Engineer: The target is periplasmic divalent cation tolerance protein: MDSIVLVYTTFSNLEEARAISEELLNKKLIICVNIFPKVNSLYLWKGEIHNSYEIVTIMKSRSDQVDGIIKKIEAMHSYDQPAVIVIPIEKTNKSFTNWVNNVLI

The starting nanobody, numbered sequentially, is: QVQLQESGGGLVQAGGSLRLSCAASGSTIIKDVMGWYRQAPGKQRELLASIYPSGLALYADSVKDRFTISRDNAKNTVYLQINSLKPEDTAVYYCNSVRFMYPGIYDEYWGQGTQVTVSS

Here is the predicted structure of the unmutated complex.
Amino acid sequence: MDSIVLVYTTFSNLEEARAISEELLNKKLIICVNIFPKVNSLYLWKGEIHNSYEIVTIMKSRSDQVDGIIKKIEAMHSYDQPAVIVIPIEKTNKSFTNWVNNVLI
Amino acid sequence: QVQLQESGGGLVQAGGSLRLSCAASGSTIIKDVMGWYRQAPGKQRELLASIYPSGLALYADSVKDRFTISRDNAKNTVYLQINSLKPEDTAVYYCNSVRFMYPGIYDEYWGQGTQVTVSS
């Protein structure tokens, strides 16, 4: 029933990424996070390509936590409309699955 | 649009304290990253502290143990408590608001500034 998911979002700076990630960890909404500093972002805005630097986070959790994760990130995020993208995982190793289930009860 | 007005500056002796206020009008600041900067004559404007919608407060190393930023969203106001003041803290202090729409796209607003003068 409950599968493991990745949750992808981005931030304008590392300190915010760390603070929000720590809140999610403390609330046991996610089990771990990878933080990728200084990612080059290209995107369309009003018909033009823009370039900026961002922080990318890839969070690992269980599918039953997703609604809570999205709600919390939207409330805390400094972007007006942050992208919070959930990626389902087809399969993971059993020991990692056991760890997730032990932490997230 | 957000308009920012600082107050609470003045002349103070070294070792003293001041509480600066930044009142916002025209729009709520609840989703903004709020900041305090200062600029001494002939120097670059320096970021001192910022406070995020999450409540995260970040400080420059030079003021970390002496300054405290806080926000009162109900009053649409941001504060900077500045303690143990030194003559080198003499500057014009500015409030700043950043409203991010998405990465690299933001509106930025500045107050007019308030003078802080620390005598030895």
């Amino acid at each position: 029933m409950d599968s493991i998911v990745l949750v992808y979002t981005t931030f304008s700076n590392l300190e915010e990424a760390r603070a929000i990630s720590e809140e999610l960890l403390n609330k046991k909404l996610i089990i771990c996070v990878n933080i990728f500093p200084k990612v080059n972002s290209l995107y369309l805005w009003k018909g033009e390509i823009h370039n900026s630097y961002e922080i990318v986070t890839i969070m690992k959790s269980r599918s039953d936590q997703v609604d809570g994760i999205i709600k919390k990130i939207e409330a805390m995020h400094s972007y007006d409309q942050p992208a919070v993208i959930v990626i389902p995982i087809e399969k993971t190793n059993k020991s990692f699955t056991n760890w997730v289930n032990n932490v997230l009860i | 649009q957000v308009q920012l007005q600082e107050s609470g500056g003045g002349l103070v002796q070294a070792g003293g304290s001041l509480r600066l206020s930044c009142a916002a009008s025209g729009s709520t600041i609840i989703k903004d990253v709020m900041g305090w900067y200062r600029q001494a004559p002939g120097k670059q404007r320096e970021l001192l502290a910022s406070i995020y919608p999450s409540g995260l407060a970040l400080y420059a190393d030079s003021v970390k143990d002496r300054f405290t930023i806080s926000r009162d969203n109900a009053k649409n106001t941001v504060y900077l408590q500045i303690n143990s003041l030194k003559p080198e803290d003499t500057a014009v202090y500015y409030c700043n608001s950043v409203r991010f729409m998405y990465p690299g796209i933001y509106d930025e607003y500045w107050g007019q500034g308030t003078q802080v003068t620390v005598s030895s």

Analyst: Every structure and outcome here is a computed prediction, not a laboratory measurement.

Engineer: Would a nanobody with K31T, F100M and M101D outcompete the starting design?

Analyst: Plausibly not; they look evenly matched, so the start remains the parent. T31 loses lysine's hydrogen bonds to the backbone of target E74 and H77, and D101 puts a negative charge beside target D80. New packing of binder Y102 against target Y43 may compensate.

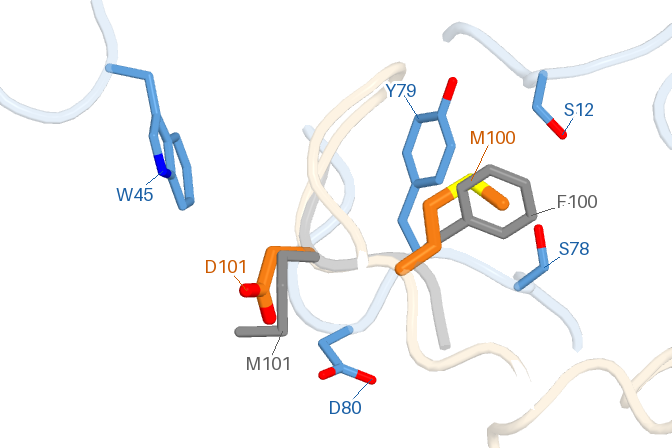
F100M and M101D near target Y79 and D80, with old side chains gray, new ones orange and target residues blue. Throughout, dashed lines are the polar contacts of just the one model drawn; the text goes by what most predictions agree on, which may be fewer bonds.

Engineer: Briefly: L56Y and binding?

Analyst: Predicted to impair it. The CDR2 leucine rests against target E15 and A19, on a helix. Tyrosine may fit less well, but the variant cannot be placed reliably. Leucine stays.

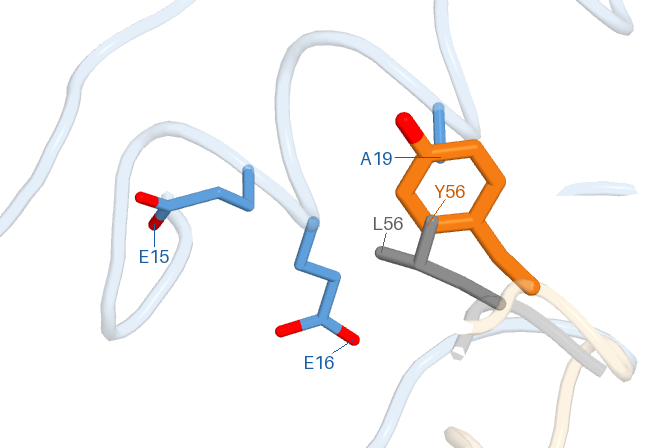
L56Y beside target E15, E16 and A19.

Engineer: Do Y52R, S54E and P103T make a weaker binder?

Analyst: Yes, predicted weaker, so they are dropped. The original residues touch target N13 and E16, M76, and Y43, E54 and Y79, respectively. The variant's position is uncertain, and no single substitution can be blamed.

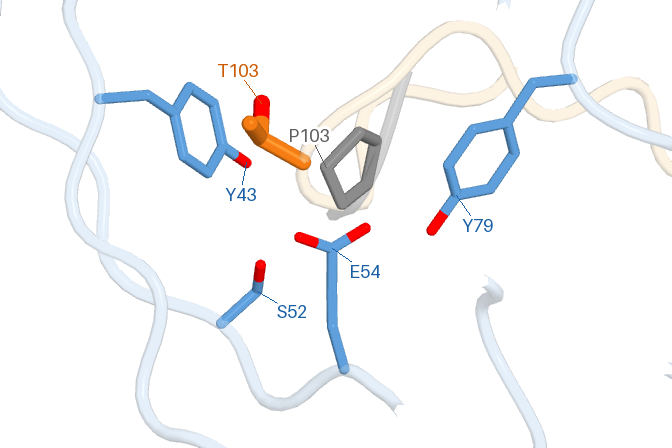
P103T laid onto the parent's pose, near target Y43, E54 and Y79.

Engineer: Would L58K outcompete the parent?

Analyst: Yes, plausibly it would. Lysine keeps leucine's packing against target E15 and adds a salt bridge to it. That charge pairing probably explains the gain, although CDR3 contacts also shift. This becomes the parent.

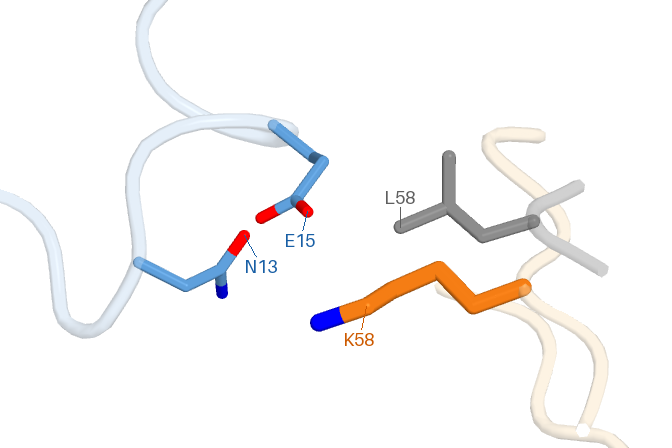
L58K beside target N13 and E15.

Engineer: S54E, R99S and I105W: their effect on binding?

Analyst: A severe predicted loss, so the parent stands. No dependable pose emerges. Serine cannot keep R99's salt bridge to target D80, and tryptophan might crowd target Y43 and W45, where isoleucine fits.

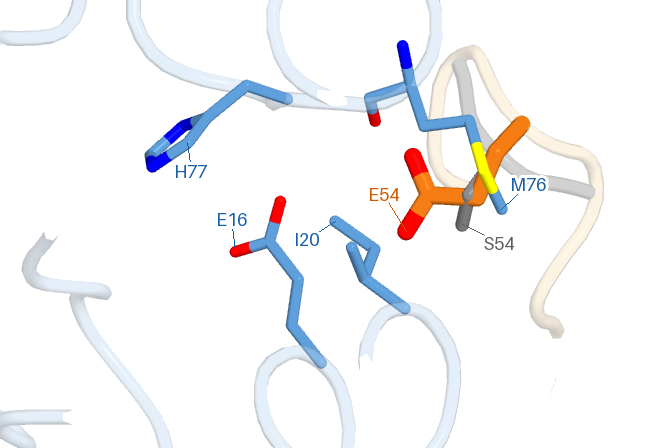
S54E laid onto the parent's pose, near target E16 and M76.

Engineer: I wonder whether V33L, Y52F and P103L weaken binding.

Analyst: Yes, greatly in the prediction, and none is kept. Phenylalanine lacks the hydroxyl that likely bonds binder Y52 to target N13, and losing proline may loosen CDR3. Without a trustworthy pose, both ideas are tentative.

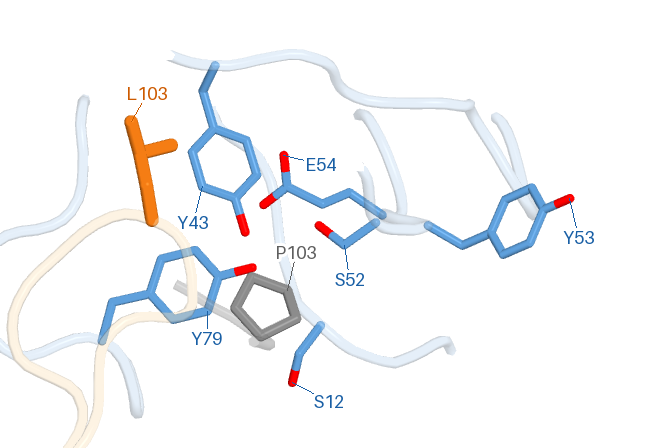
P103L laid onto the parent's pose, near target S52, E54 and Y79.

Engineer: Would P103A beat the parent?

Analyst: Plausibly not; they look level, and proline stays. Alanine keeps contact with target E54, trades target S52 for Y43, and makes a backbone hydrogen bond to target Y79. A small replacement seems tolerable.

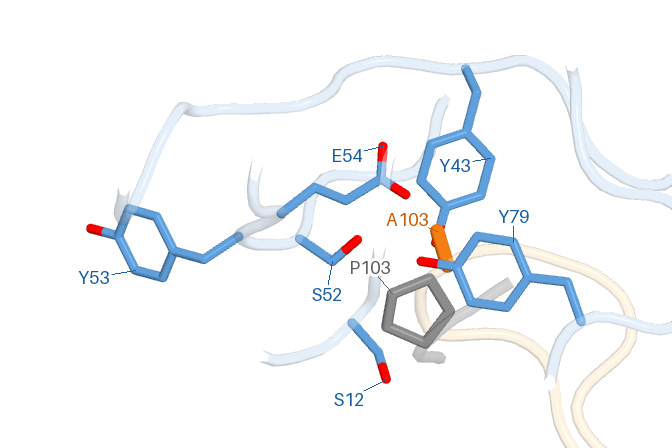
P103A among target Y43, S52, E54 and Y79.

Engineer: Briefly: F100L with G104D?

Analyst: A large improvement in predicted binding, and both carry forward. In CDR3, L100 preserves the packing against target Y79 and the backbone hydrogen bond with target D80. Where glycine only grazes target Y43, aspartate hydrogen-bonds to it and to target H50, which binder I105 now also touches. Those bonds are a likely contributor, but this round does not separate the substitutions.

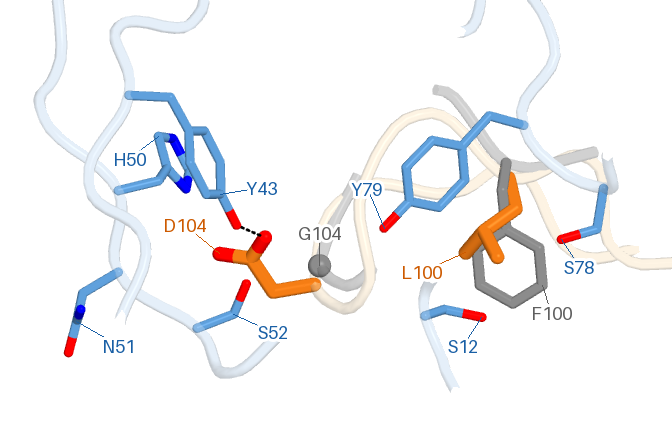
F100L and G104D with target Y43, H50 and Y79.

Engineer: Is the binder weaker with L100S, D104W and I105A?

Analyst: Yes, predicted far weaker, so they are discarded. S100 keeps its backbone bond but loses packing against target Y79. W104 replaces hydrogen bonds with packing, and A105 reaches target W45 but no longer Y43 or H50. Bulk at 104 apparently cannot offset these losses.

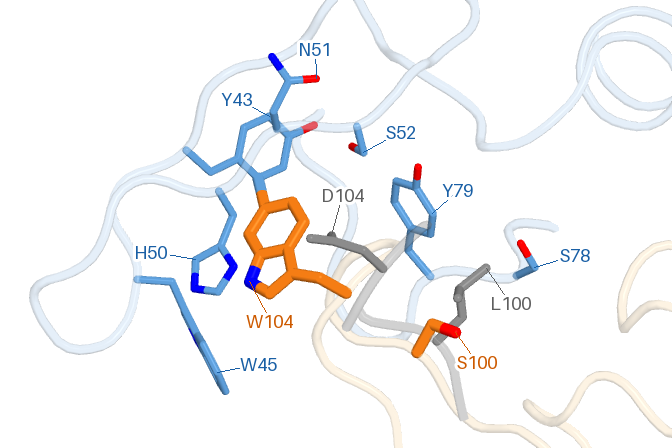
D104W and L100S with target Y43, W45, H50 and Y79.

Engineer: Would D32N, G55L and V98I together outcompete the parent?

Analyst: Yes, plausibly, and this becomes the new parent. None of these positions, spread across the three CDRs, touches the target consistently before or after. Binder L100 gains packing against target S78, perhaps through altered loop shape, but the contacts do not really explain the result.

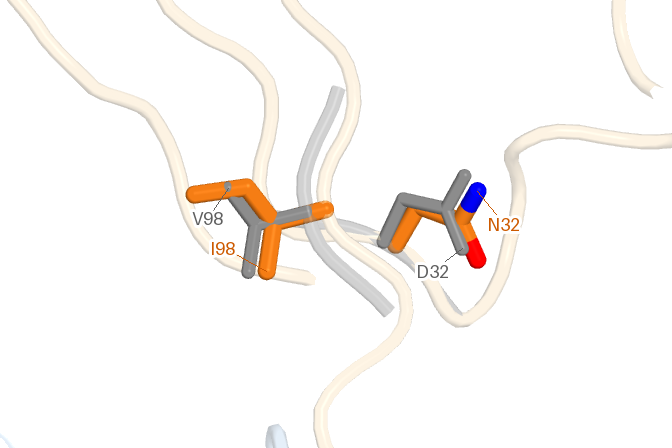
D32N and V98I, with no target residue close enough to draw.

Engineer: K31Q plus Y52T, and binding?

Analyst: Predicted to suffer badly; the parent stays. Q31 keeps hydrogen bonds to the backbone of target E74 and H77 but loses Y79. T52 gives up target N13 and S78 and only brushes E16. Binder K58 also loses contacts, suggesting that the tyrosine supports it.

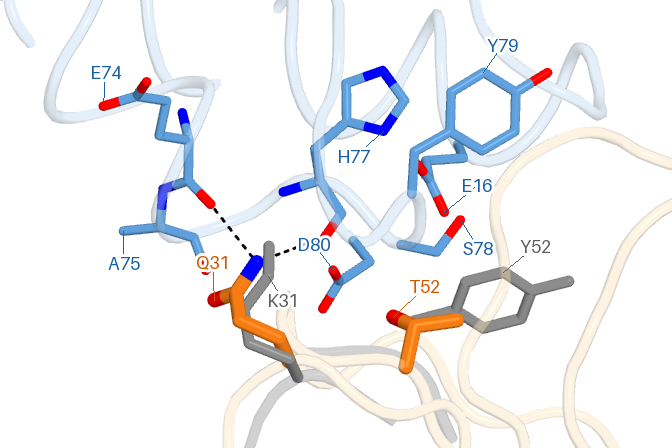
K31Q and Y52T with target E16, E74, H77 and S78.

Engineer: Does S54Y make a weaker binder?

Analyst: Yes, as modelled, so serine stays. Tyrosine reaches target E16 and A19, but the backbone hydrogen bond with target M76 disappears, and binder Y52 and L56 lose packing. The ring seems to gain contacts at its neighbors' expense.

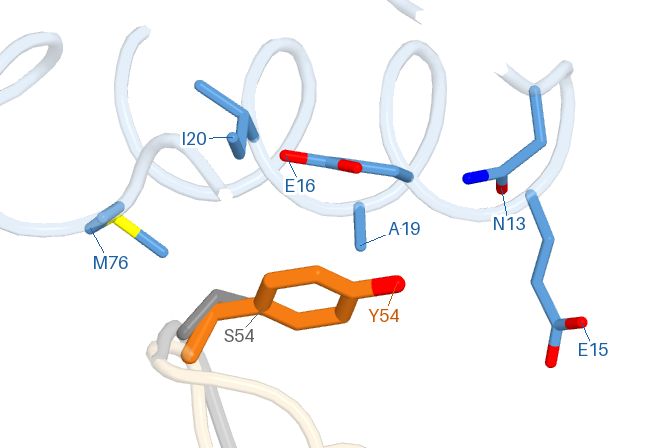
S54Y beside target E16, A19 and M76.

Engineer: Would S54I, R99L and D104E outcompete the parent?

Analyst: No, the variant would plausibly lose heavily, and it is set aside. I54 adds hydrophobic packing but loses the backbone bond to target M76. L99 forfeits the salt bridge to target D80. E104 keeps the charge but not the bonds to target Y43 and H50, so side-chain length probably matters.

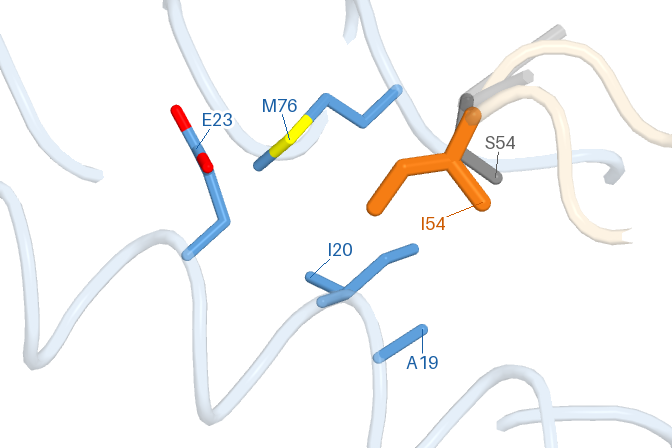
S54I beside target A19, I20 and M76.

Engineer: Briefly: K31Y with Y102E?

Analyst: Expected to impair binding sharply, so neither is kept. Y31 merely skims the target backbone that lysine hydrogen-bonds to. E102 retains target Y43, loses W45 and sits near target E54, where like charges may repel.

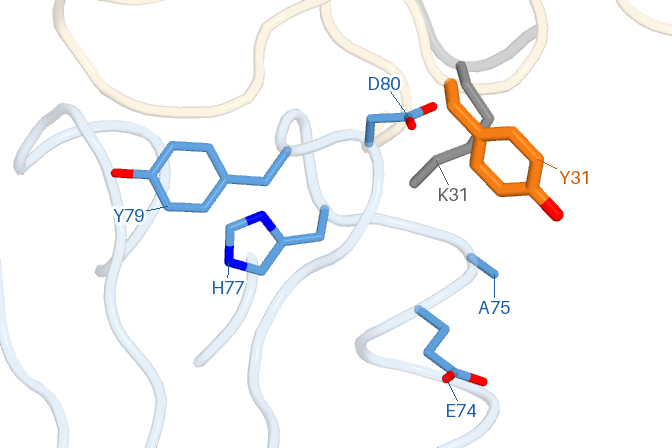
K31Y near target E74, H77 and Y79.

Engineer: I wonder whether Y52T with S54L weakens binding.

Analyst: Yes, by a wide predicted margin; the parent holds. T52 has no lasting target contact, while L54 touches target I20 and M76 without the backbone bond. Binder K58 again loses its hydrogen bond to target N13 and its packing against E15. That recurrence implicates Y52T, though neither round isolates it.

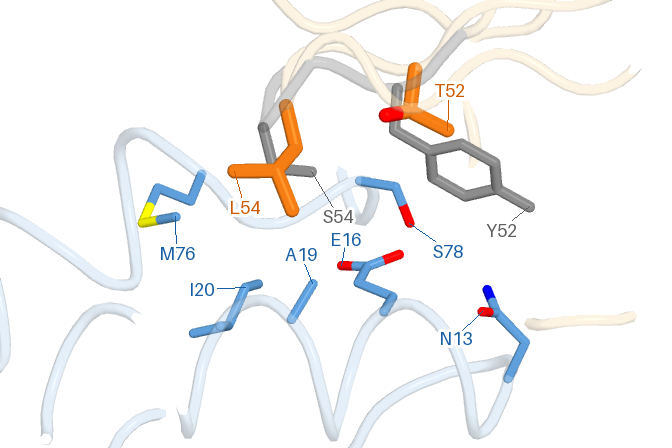
S54L and Y52T with target N13, E16, I20 and M76.

Engineer: Would P53L with L100F beat the parent?

Analyst: No, plausibly it would fall far behind, so both are dropped. Binder P53 and L100 both lean on target S78, and larger residues might crowd it. But phenylalanine fits in earlier parents, and this variant's placement is too uncertain to show a cause.

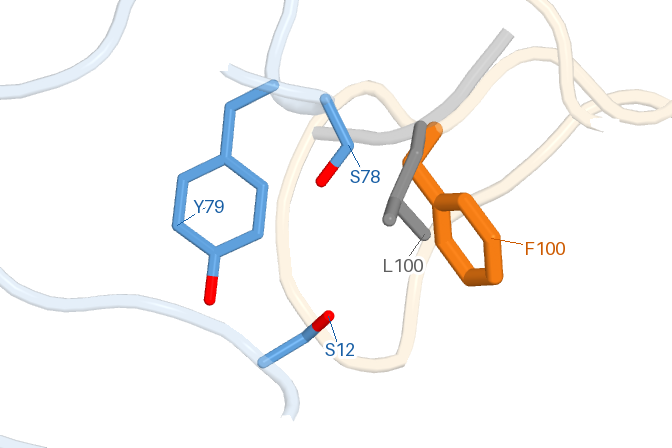
L100F near target S12, S78 and Y79.

Engineer: L56Y, K58Q and L100N: their effect on binding?

Analyst: A steep predicted decline, leaving the parent unchanged. Q58 loses the salt bridge to target E15 and the hydrogen bond to N13. Y56 loses target E16, and N100 loses target S78 while retaining Y79 and D80. Binder D104 also loses its bond to target H50, so the damage may be shared.

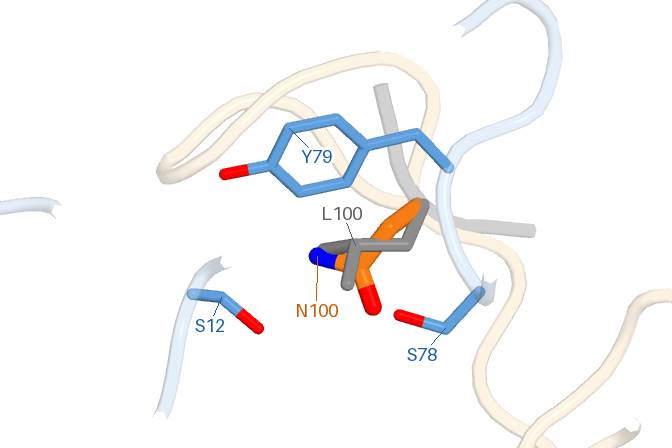
L100N near target S12, S78 and Y79.

Engineer: Which design is best overall, and what does this target want?

Analyst: The best carries D32N, G55L, L58K, V98I, F100L and G104D: QVQLQESGGGLVQAGGSLRLSCAASGSTIIKNVMGWYRQAPGKQRELLASIYPSLLAKYADSVKDRFTISRDNAKNTVYLQINSLKPEDTAVYYCNSIRLMYPDIYDEYWGQGTQVTVSS

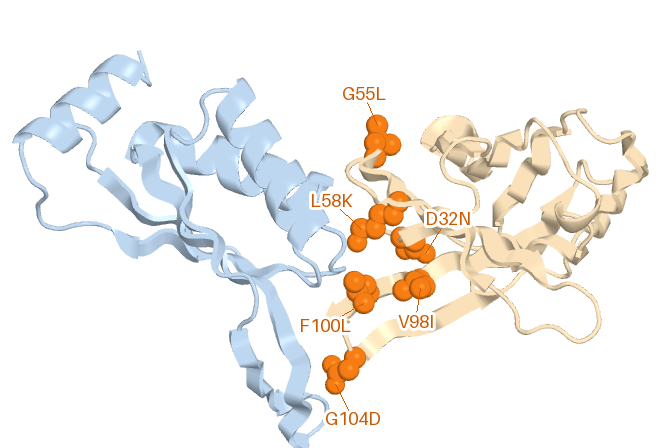
The final complex, with the target pale blue, the binder pale orange and changed side chains as orange spheres.

Analyst: It is predicted to bind far better than the start, with moderate confidence in the interface.

In CDR1 and CDR2, the predictions favor lysine at 31 for the target backbone, tyrosine at 52 by target N13, small serine at 54 against target M76, leucine at 56, and lysine at 58 opposite target E15.

In CDR3, they favor arginine at 99 for target D80, a hydrophobic residue at 100 against target Y79, and proline or alanine at 103. Around target Y43, W45 and H50, they favor aromatic Y102, short hydrogen-bonding D104 and aliphatic I105 on the binder.

They disfavor bulk at 54, tyrosine at 56, shrinking 52 and an acid at 102. Many of these preferences come from grouped substitutions, so those isolated at 54, 56, 58 and 103 are the best supported.